Designing a minibinder against a bacterial mRNA interferase

The target is a bacterial mRNA interferase, a type of enzyme that cuts messenger RNA. The sequence used here may be one domain of the full protein.

Target sequence: MRKRGEIWLADLNPRRGTEPGKTRPVLIVQAQALLDAGHPSTLIIPLSTQLIDDAEPLRLRMTAQGKLRKDSDLLVDQLRAIDNQRLIEGPLTRLTTIQLRAVTHALKEVMDLG

The binding site spans strands, helices and loops, and it mixes hydrophobic side chains with polar and charged ones. The binder is a helical protein of 72 residues that faces this site with its first, third and fourth helices.

Starting binder: SMKERQAVLRKVAEENGPEKMFEVMKKFAEAIAKATGEDYKNVMYTHLFLAEANGIITEEEYLKFVAEVMKS

Structure prediction before any mutation:
Amino acid sequence: MRKRGEIWLADLNPRRGTEPGKTRPVLIVQAQALLDAGHPSTLIIPLSTQLIDDAEPLRLRMTAQGKLRKDSDLLVDQLRAIDNQRLIEGPLTRLTTIQLRAVTHALKEVMDLG
Amino acid sequence: SMKERQAVLRKVAEENGPEKMFEVMKKFAEAIAKATGEDYKNVMYTHLFLAEANGIITEEEYLKFVAEVMKS
């Protein structure tokens, strides 16, 4: 069972021709009720190890934790739903409640008028 | 941009109700899917998630609209 706040590896750019696809860590932000019901798509925020300082709220820095071995930026403005078959391995780690609240706050600042 | 679309959706929901907002959202998602090649349903799930997160719709309305998209 996948849980909201878990980080999983996902295939965000499936292979085209002979080029390899891109596998990236993603944060699951999907409502737990939908995860528990087996909804076929999952809301995610991708991570990048290409760190850009002073980019909040568009990027939130995460220090390496659990099986997420490198510091990363959450790419808040790239929130999107993906098909569940693109989630390939996890969980690598799970964010704390405090960390998830910071993500929710950043989403509202990036994606709302406020 | 998503921020601008959410602002329009908020105004429509406030003035005309969540069902009208959902119809406007479908038009946004159709245009985005056509322009980008993204899956229409996933574009809708993304917009609905944000609409609930931003308080434009309730959790009950969100789950209802997700179910409607899923079946469409």

Nothing here is measured in a lab: both the structures and the effect of each change are computed predictions. Each design makes one replacement in the working design, meaning the best binder so far, and is compared with it.

1. T to A at position 46, in helix 3, makes the modelled interaction far weaker. The binder's T46 rests against target residues L43, L79 and R80 and forms a hydrogen bond to the backbone of A81. With alanine, the binder has no reliable predicted placement. Alanine lacks both the hydroxyl and some of the bulk of threonine, and either loss could matter, so T46 stays.

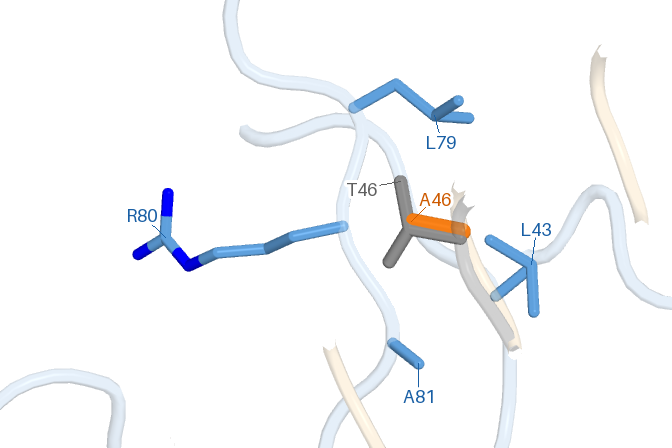
T to A at position 46, overlaid on the earlier pose, with the old side chain gray, the new one orange and target residues L43, L79, R80 and A81 blue. These views use one predicted model apiece and draw its polar contacts as dashes; only those that persist from model to model count as bonds in the text.

2. M to L at position 70, in helix 4, gives a better predicted binder. Methionine contacts H39 in a target loop, while leucine contacts both H39 and its neighbour P40. The branched end of leucine probably fits these rings more snugly than the flexible methionine chain does. L70 enters the working design.

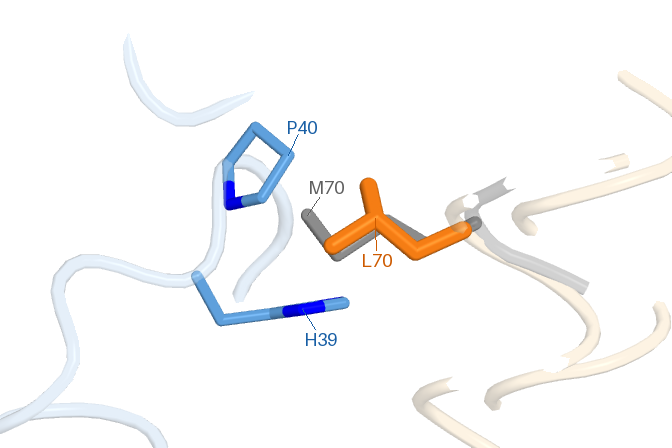
M to L at position 70, beside target residues H39 and P40.

3. With F to E at position 49, in helix 3, predicted affinity is much lower. The phenylalanine ring lies among the target's V29, L43, L79 and L107, and the glutamate version yields no trustworthy complex. A likely reason is the cost of taking a charge out of water and putting it among hydrocarbon side chains. F49 is kept.

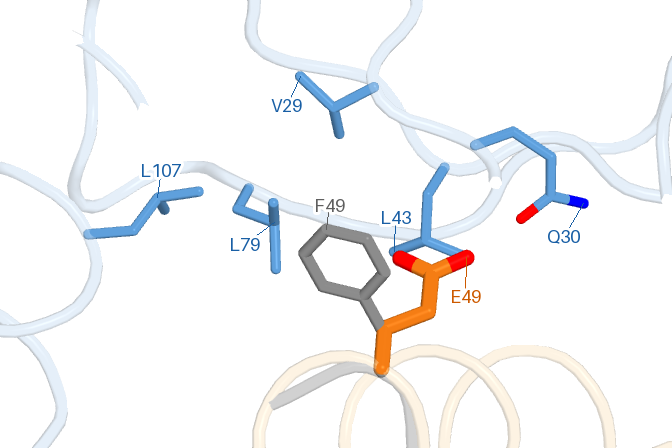
F to E at position 49, overlaid on the earlier pose, with target residues V29, L43, L79 and L107.

4. N to Y at position 42, also in helix 3, is expected to hurt badly. The binder's N42 hydrogen-bonds to the target's S41 and D83 and lies against A81. With tyrosine, the binding arrangement becomes uncertain. Its large ring probably cannot fit where the short amide meets those polar partners, and the working design retains N42.

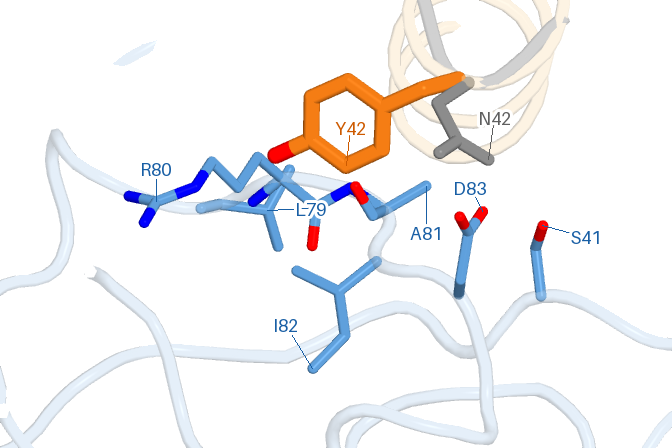
N to Y at position 42, overlaid on the earlier pose, near target residues S41, A81 and D83.

5. After F to V at position 49, the modelled interface deteriorates sharply. Phenylalanine reaches the target's V29, L43, L79 and L107, whereas the valine design cannot be placed with confidence and is dropped. Valine is hydrophobic but short, which suggests that this patch needs filling as well as an oily partner.

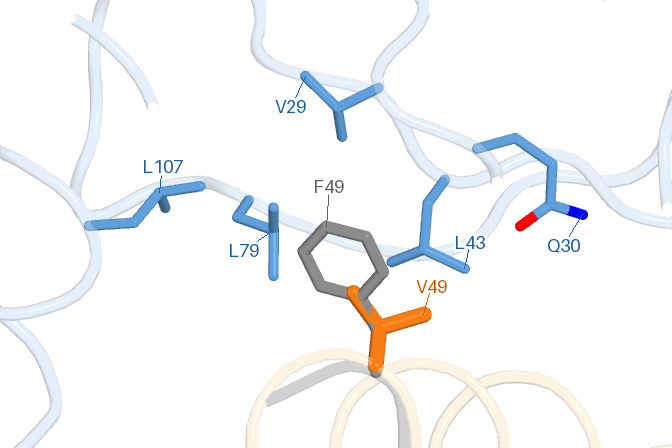
F to V at position 49, overlaid on the earlier pose, among target residues V29, L43, L79 and L107.

6. Y to M at position 45, in helix 3, produces a far poorer predicted binder. Tyrosine lies against the target's H39 and S41, and no dependable complex emerges with methionine. A flat, rigid ring may cover this surface in a way that a thin, flexible chain cannot. Y45 remains.

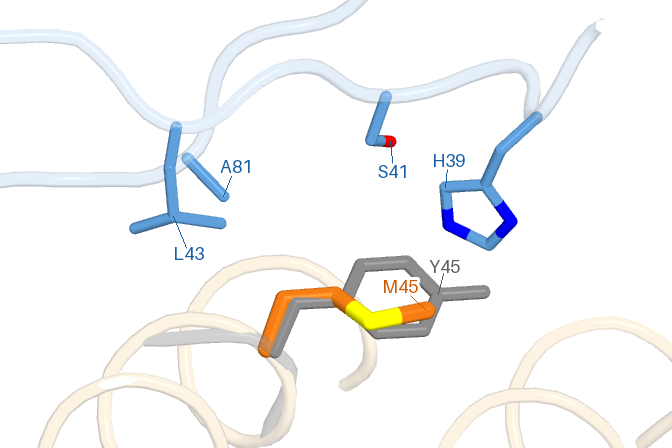
Y to M at position 45, overlaid on the earlier pose, with target residues H39, S41, L43 and A81.

7. Y to W at position 62, in helix 4, lowers predicted affinity. Tyrosine contacts the target's L34, and tryptophan keeps that contact while also reaching A31. However, the binder's neighbouring L63 loses its own contact with L34. The bigger ring may shift the local packing enough to outweigh what it adds, so Y62 stays.

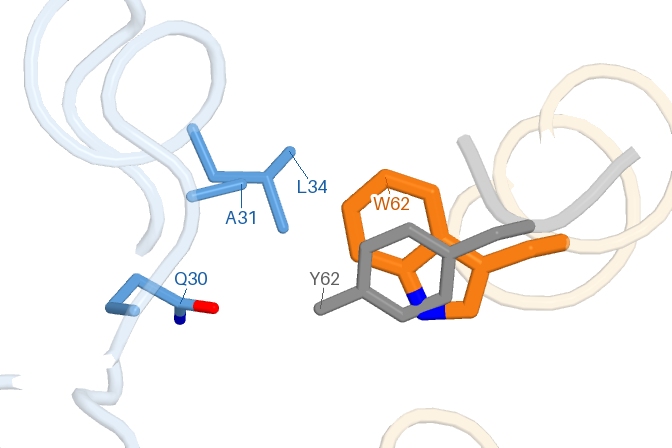
Y to W at position 62, next to target residues Q30, A31 and L34.

8. With L to V at position 70, the modelled interaction gets weaker. Leucine covers the target's H39 and P40, while valine only grazes H39. Valine is a carbon shorter and seems to lack the reach for this loop. Leucine, favored over both methionine and valine here, is retained.

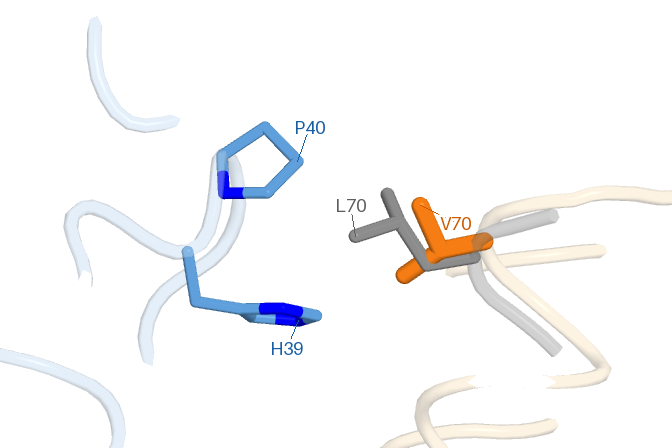
L to V at position 70, with target residues H39 and P40.

9. N to L at position 54, in helix 3, improves the modelled interface. Asparagine makes only glancing contact with the target's K108, M111 and D112, but leucine settles against K108 and M111. Lysine has a long hydrocarbon stem below its charged tip, and together with methionine this plausibly offers a good surface for a nonpolar side chain. L54 is carried forward alongside L70.

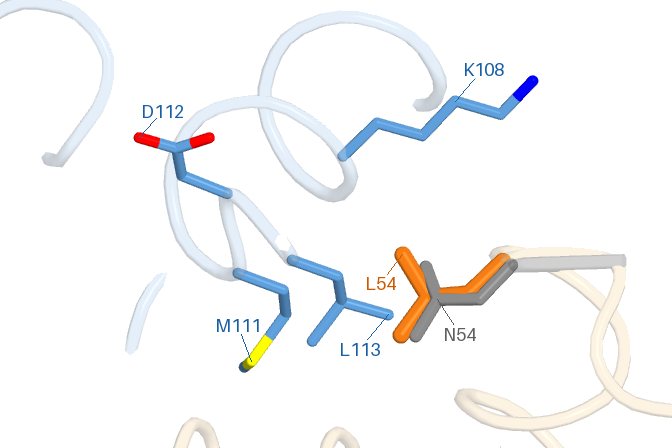
N to L at position 54, near target residues K108, M111, D112 and L113.

10. F to G at position 49 leaves predicted affinity far lower. In the current working design, the ring contacts the target's V29, L43 and L79, and without it the prediction finds no convincing placement. Glycine would leave that patch uncovered and may also loosen helix 3. The replacement is discarded.

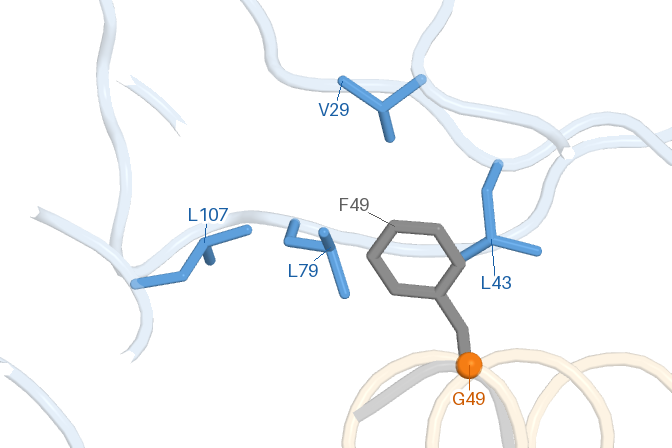
F to G at position 49, overlaid on the earlier pose, facing target residues V29, L43, L79 and L107.

11. V to L at position 66, in helix 4, greatly weakens the modelled interaction. Valine sits against the target's L34, while the leucine design has no reliable bound arrangement to inspect. The extra carbon and different branching may crowd a close fit, though the contacts alone do not explain so large an effect. V66 is kept.

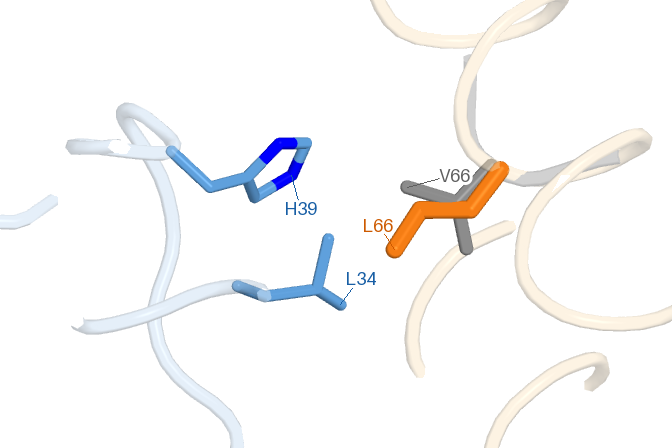
V to L at position 66, overlaid on the earlier pose, beside target residues L34 and H39.

12. A to I at position 53, in helix 3, is expected to help. Alanine hardly reaches the target's K108, whereas isoleucine lies firmly against it, probably along the hydrocarbon stem. The binder's L54 gives up its contact with K108 but stays on M111, so the neighbours appear to divide this target helix between them. I53 joins L54 and L70 in the working design.

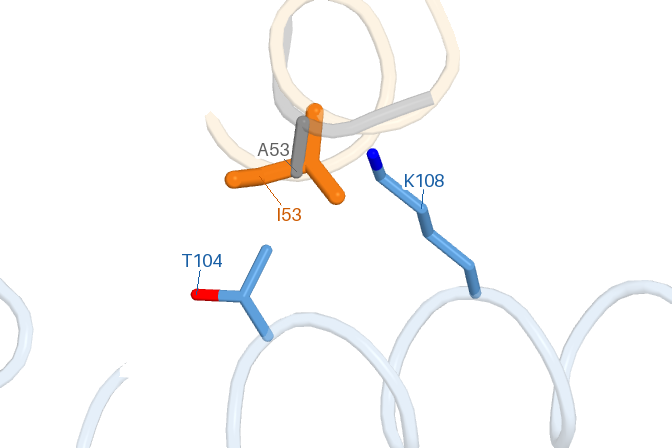
A to I at position 53, with target residues T104 and K108.

13. L to M at position 50, in helix 3, leaves predicted affinity about the same. Leucine contacts the target's L79 and M111, and methionine contacts these as well as L107. The added reach may be offset by the cost of holding a more flexible chain still. With no clear gain, L50 stays.

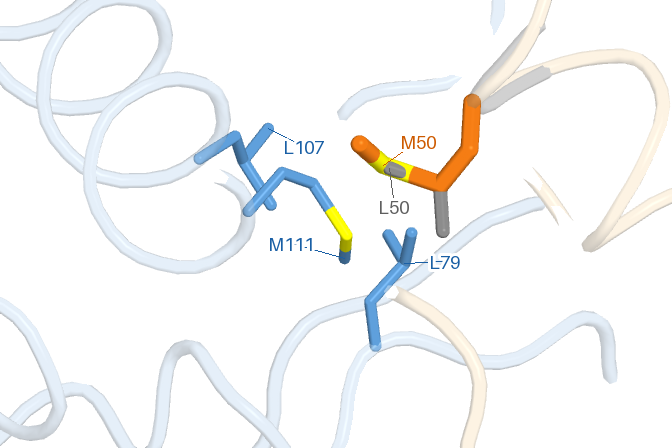
L to M at position 50, among target residues L79, L107 and M111.

14. F to M at position 49 makes a much poorer predicted binder. Methionine preserves the contacts with the target's V29 and L43, but it meets Q30 in place of L79. Even a long hydrophobic chain seems unable to span the patch as the broad ring does. The working design keeps F49.

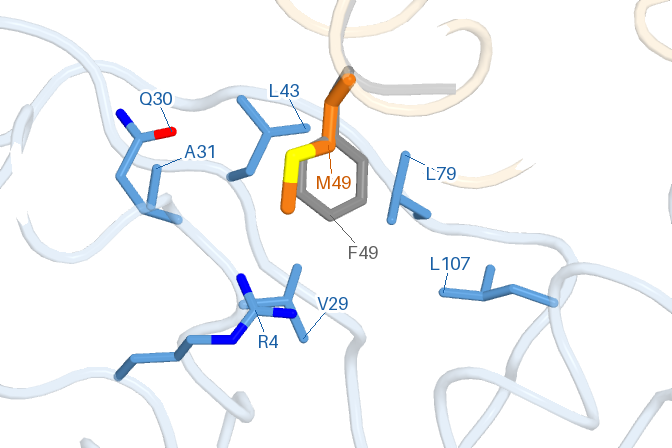
F to M at position 49, with target residues V29, Q30, L43 and L79.

15. After N to G at position 42, the modelled interface deteriorates. The hydrogen bonds to the target's S41 and D83 disappear, and glycine only brushes A81. The binder's T46 also loses its contact with R80 and its hydrogen bond to the A81 backbone. Elsewhere, the binder's F49 gains contact with the target's L107, and the binder's D39 no longer sits near the like charge of the target's D83. These changes apparently cannot make up for the lost hydrogen bonds and packing, so N42 remains.

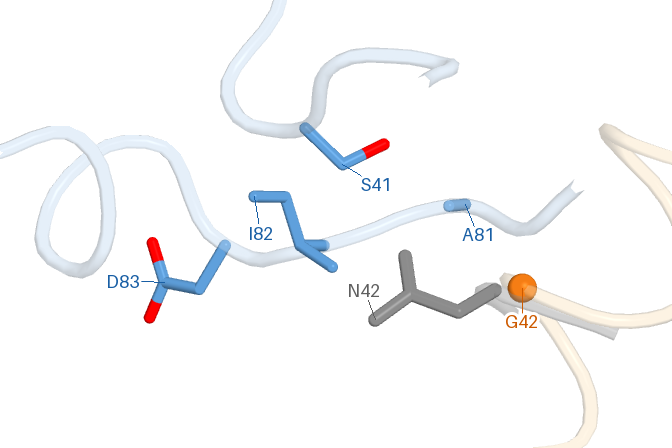
N to G at position 42, beside target residues S41, A81, I82 and D83.

16. F to E at position 49, now in a binder carrying I53 and L54, again makes the modelled interaction far weaker. Phenylalanine covers the target's V29, L43 and L79, while glutamate gives no credible bound structure. The added packing farther along helix 3 does not appear to compensate for trading the ring for a charge. F49 stays.

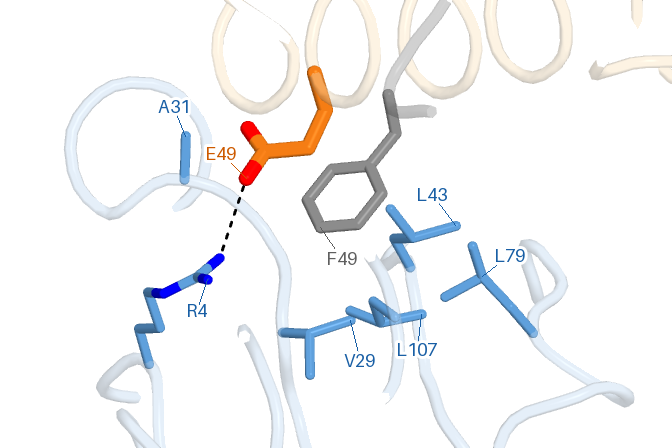
F to E at position 49, near target residues V29, L43, L79 and L107.

17. With F to I at position 49, predicted affinity is much lower. Isoleucine keeps contact with the target's L43 and picks up Q30, but it loses V29 and L79. Its bulk sits close to the backbone and probably cannot stretch across the patch, and the replacement is not kept.

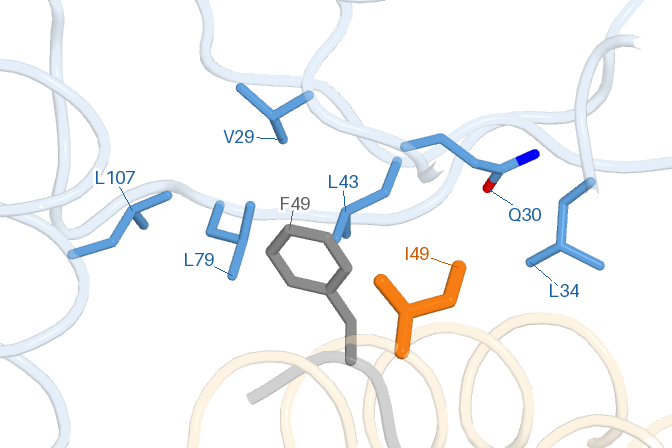
F to I at position 49, among target residues V29, Q30, L43 and L79.

The best binder overall is design 12, which combines M to L at position 70, N to L at position 54 and A to I at position 53. It is a far better predicted binder than the start, and its interface is modelled with confidence.

Final binder: SMKERQAVLRKVAEENGPEKMFEVMKKFAEAIAKATGEDYKNVMYTHLFLAEILGIITEEEYLKFVAEVLKS

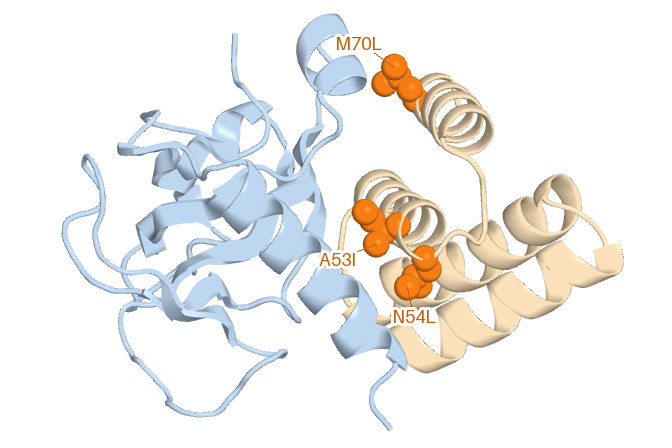
The whole final complex, with the target pale blue, the binder pale orange and the side chains that differ from the start as orange spheres.

The predictions favor an interface centred on the binder's helix 3. Position 49 calls for phenylalanine over the target's V29, L43 and L79, since every alternative tried, hydrophobic or not, fares far worse. Nearby, they favor small polar side chains that form hydrogen bonds: N42 to the target's S41 and D83, and T46 to the backbone of its A81. Tyrosine is preferred at position 45, against the target's H39 and S41, while position 50 accepts either leucine or methionine.

Around this centre, the predictions favor branched hydrophobic side chains long enough to reach the target: I53 on its K108, L54 on its M111, and L70 on its H39 and P40. Next to the target's L34, they prefer Y62 and V66 to the larger residues tried. The changes to avoid are losing the ring or adding a charge at position 49, removing the hydrogen-bonding groups at 42 and 46, shortening the side chain at 70, and adding bulk at 62 or 66.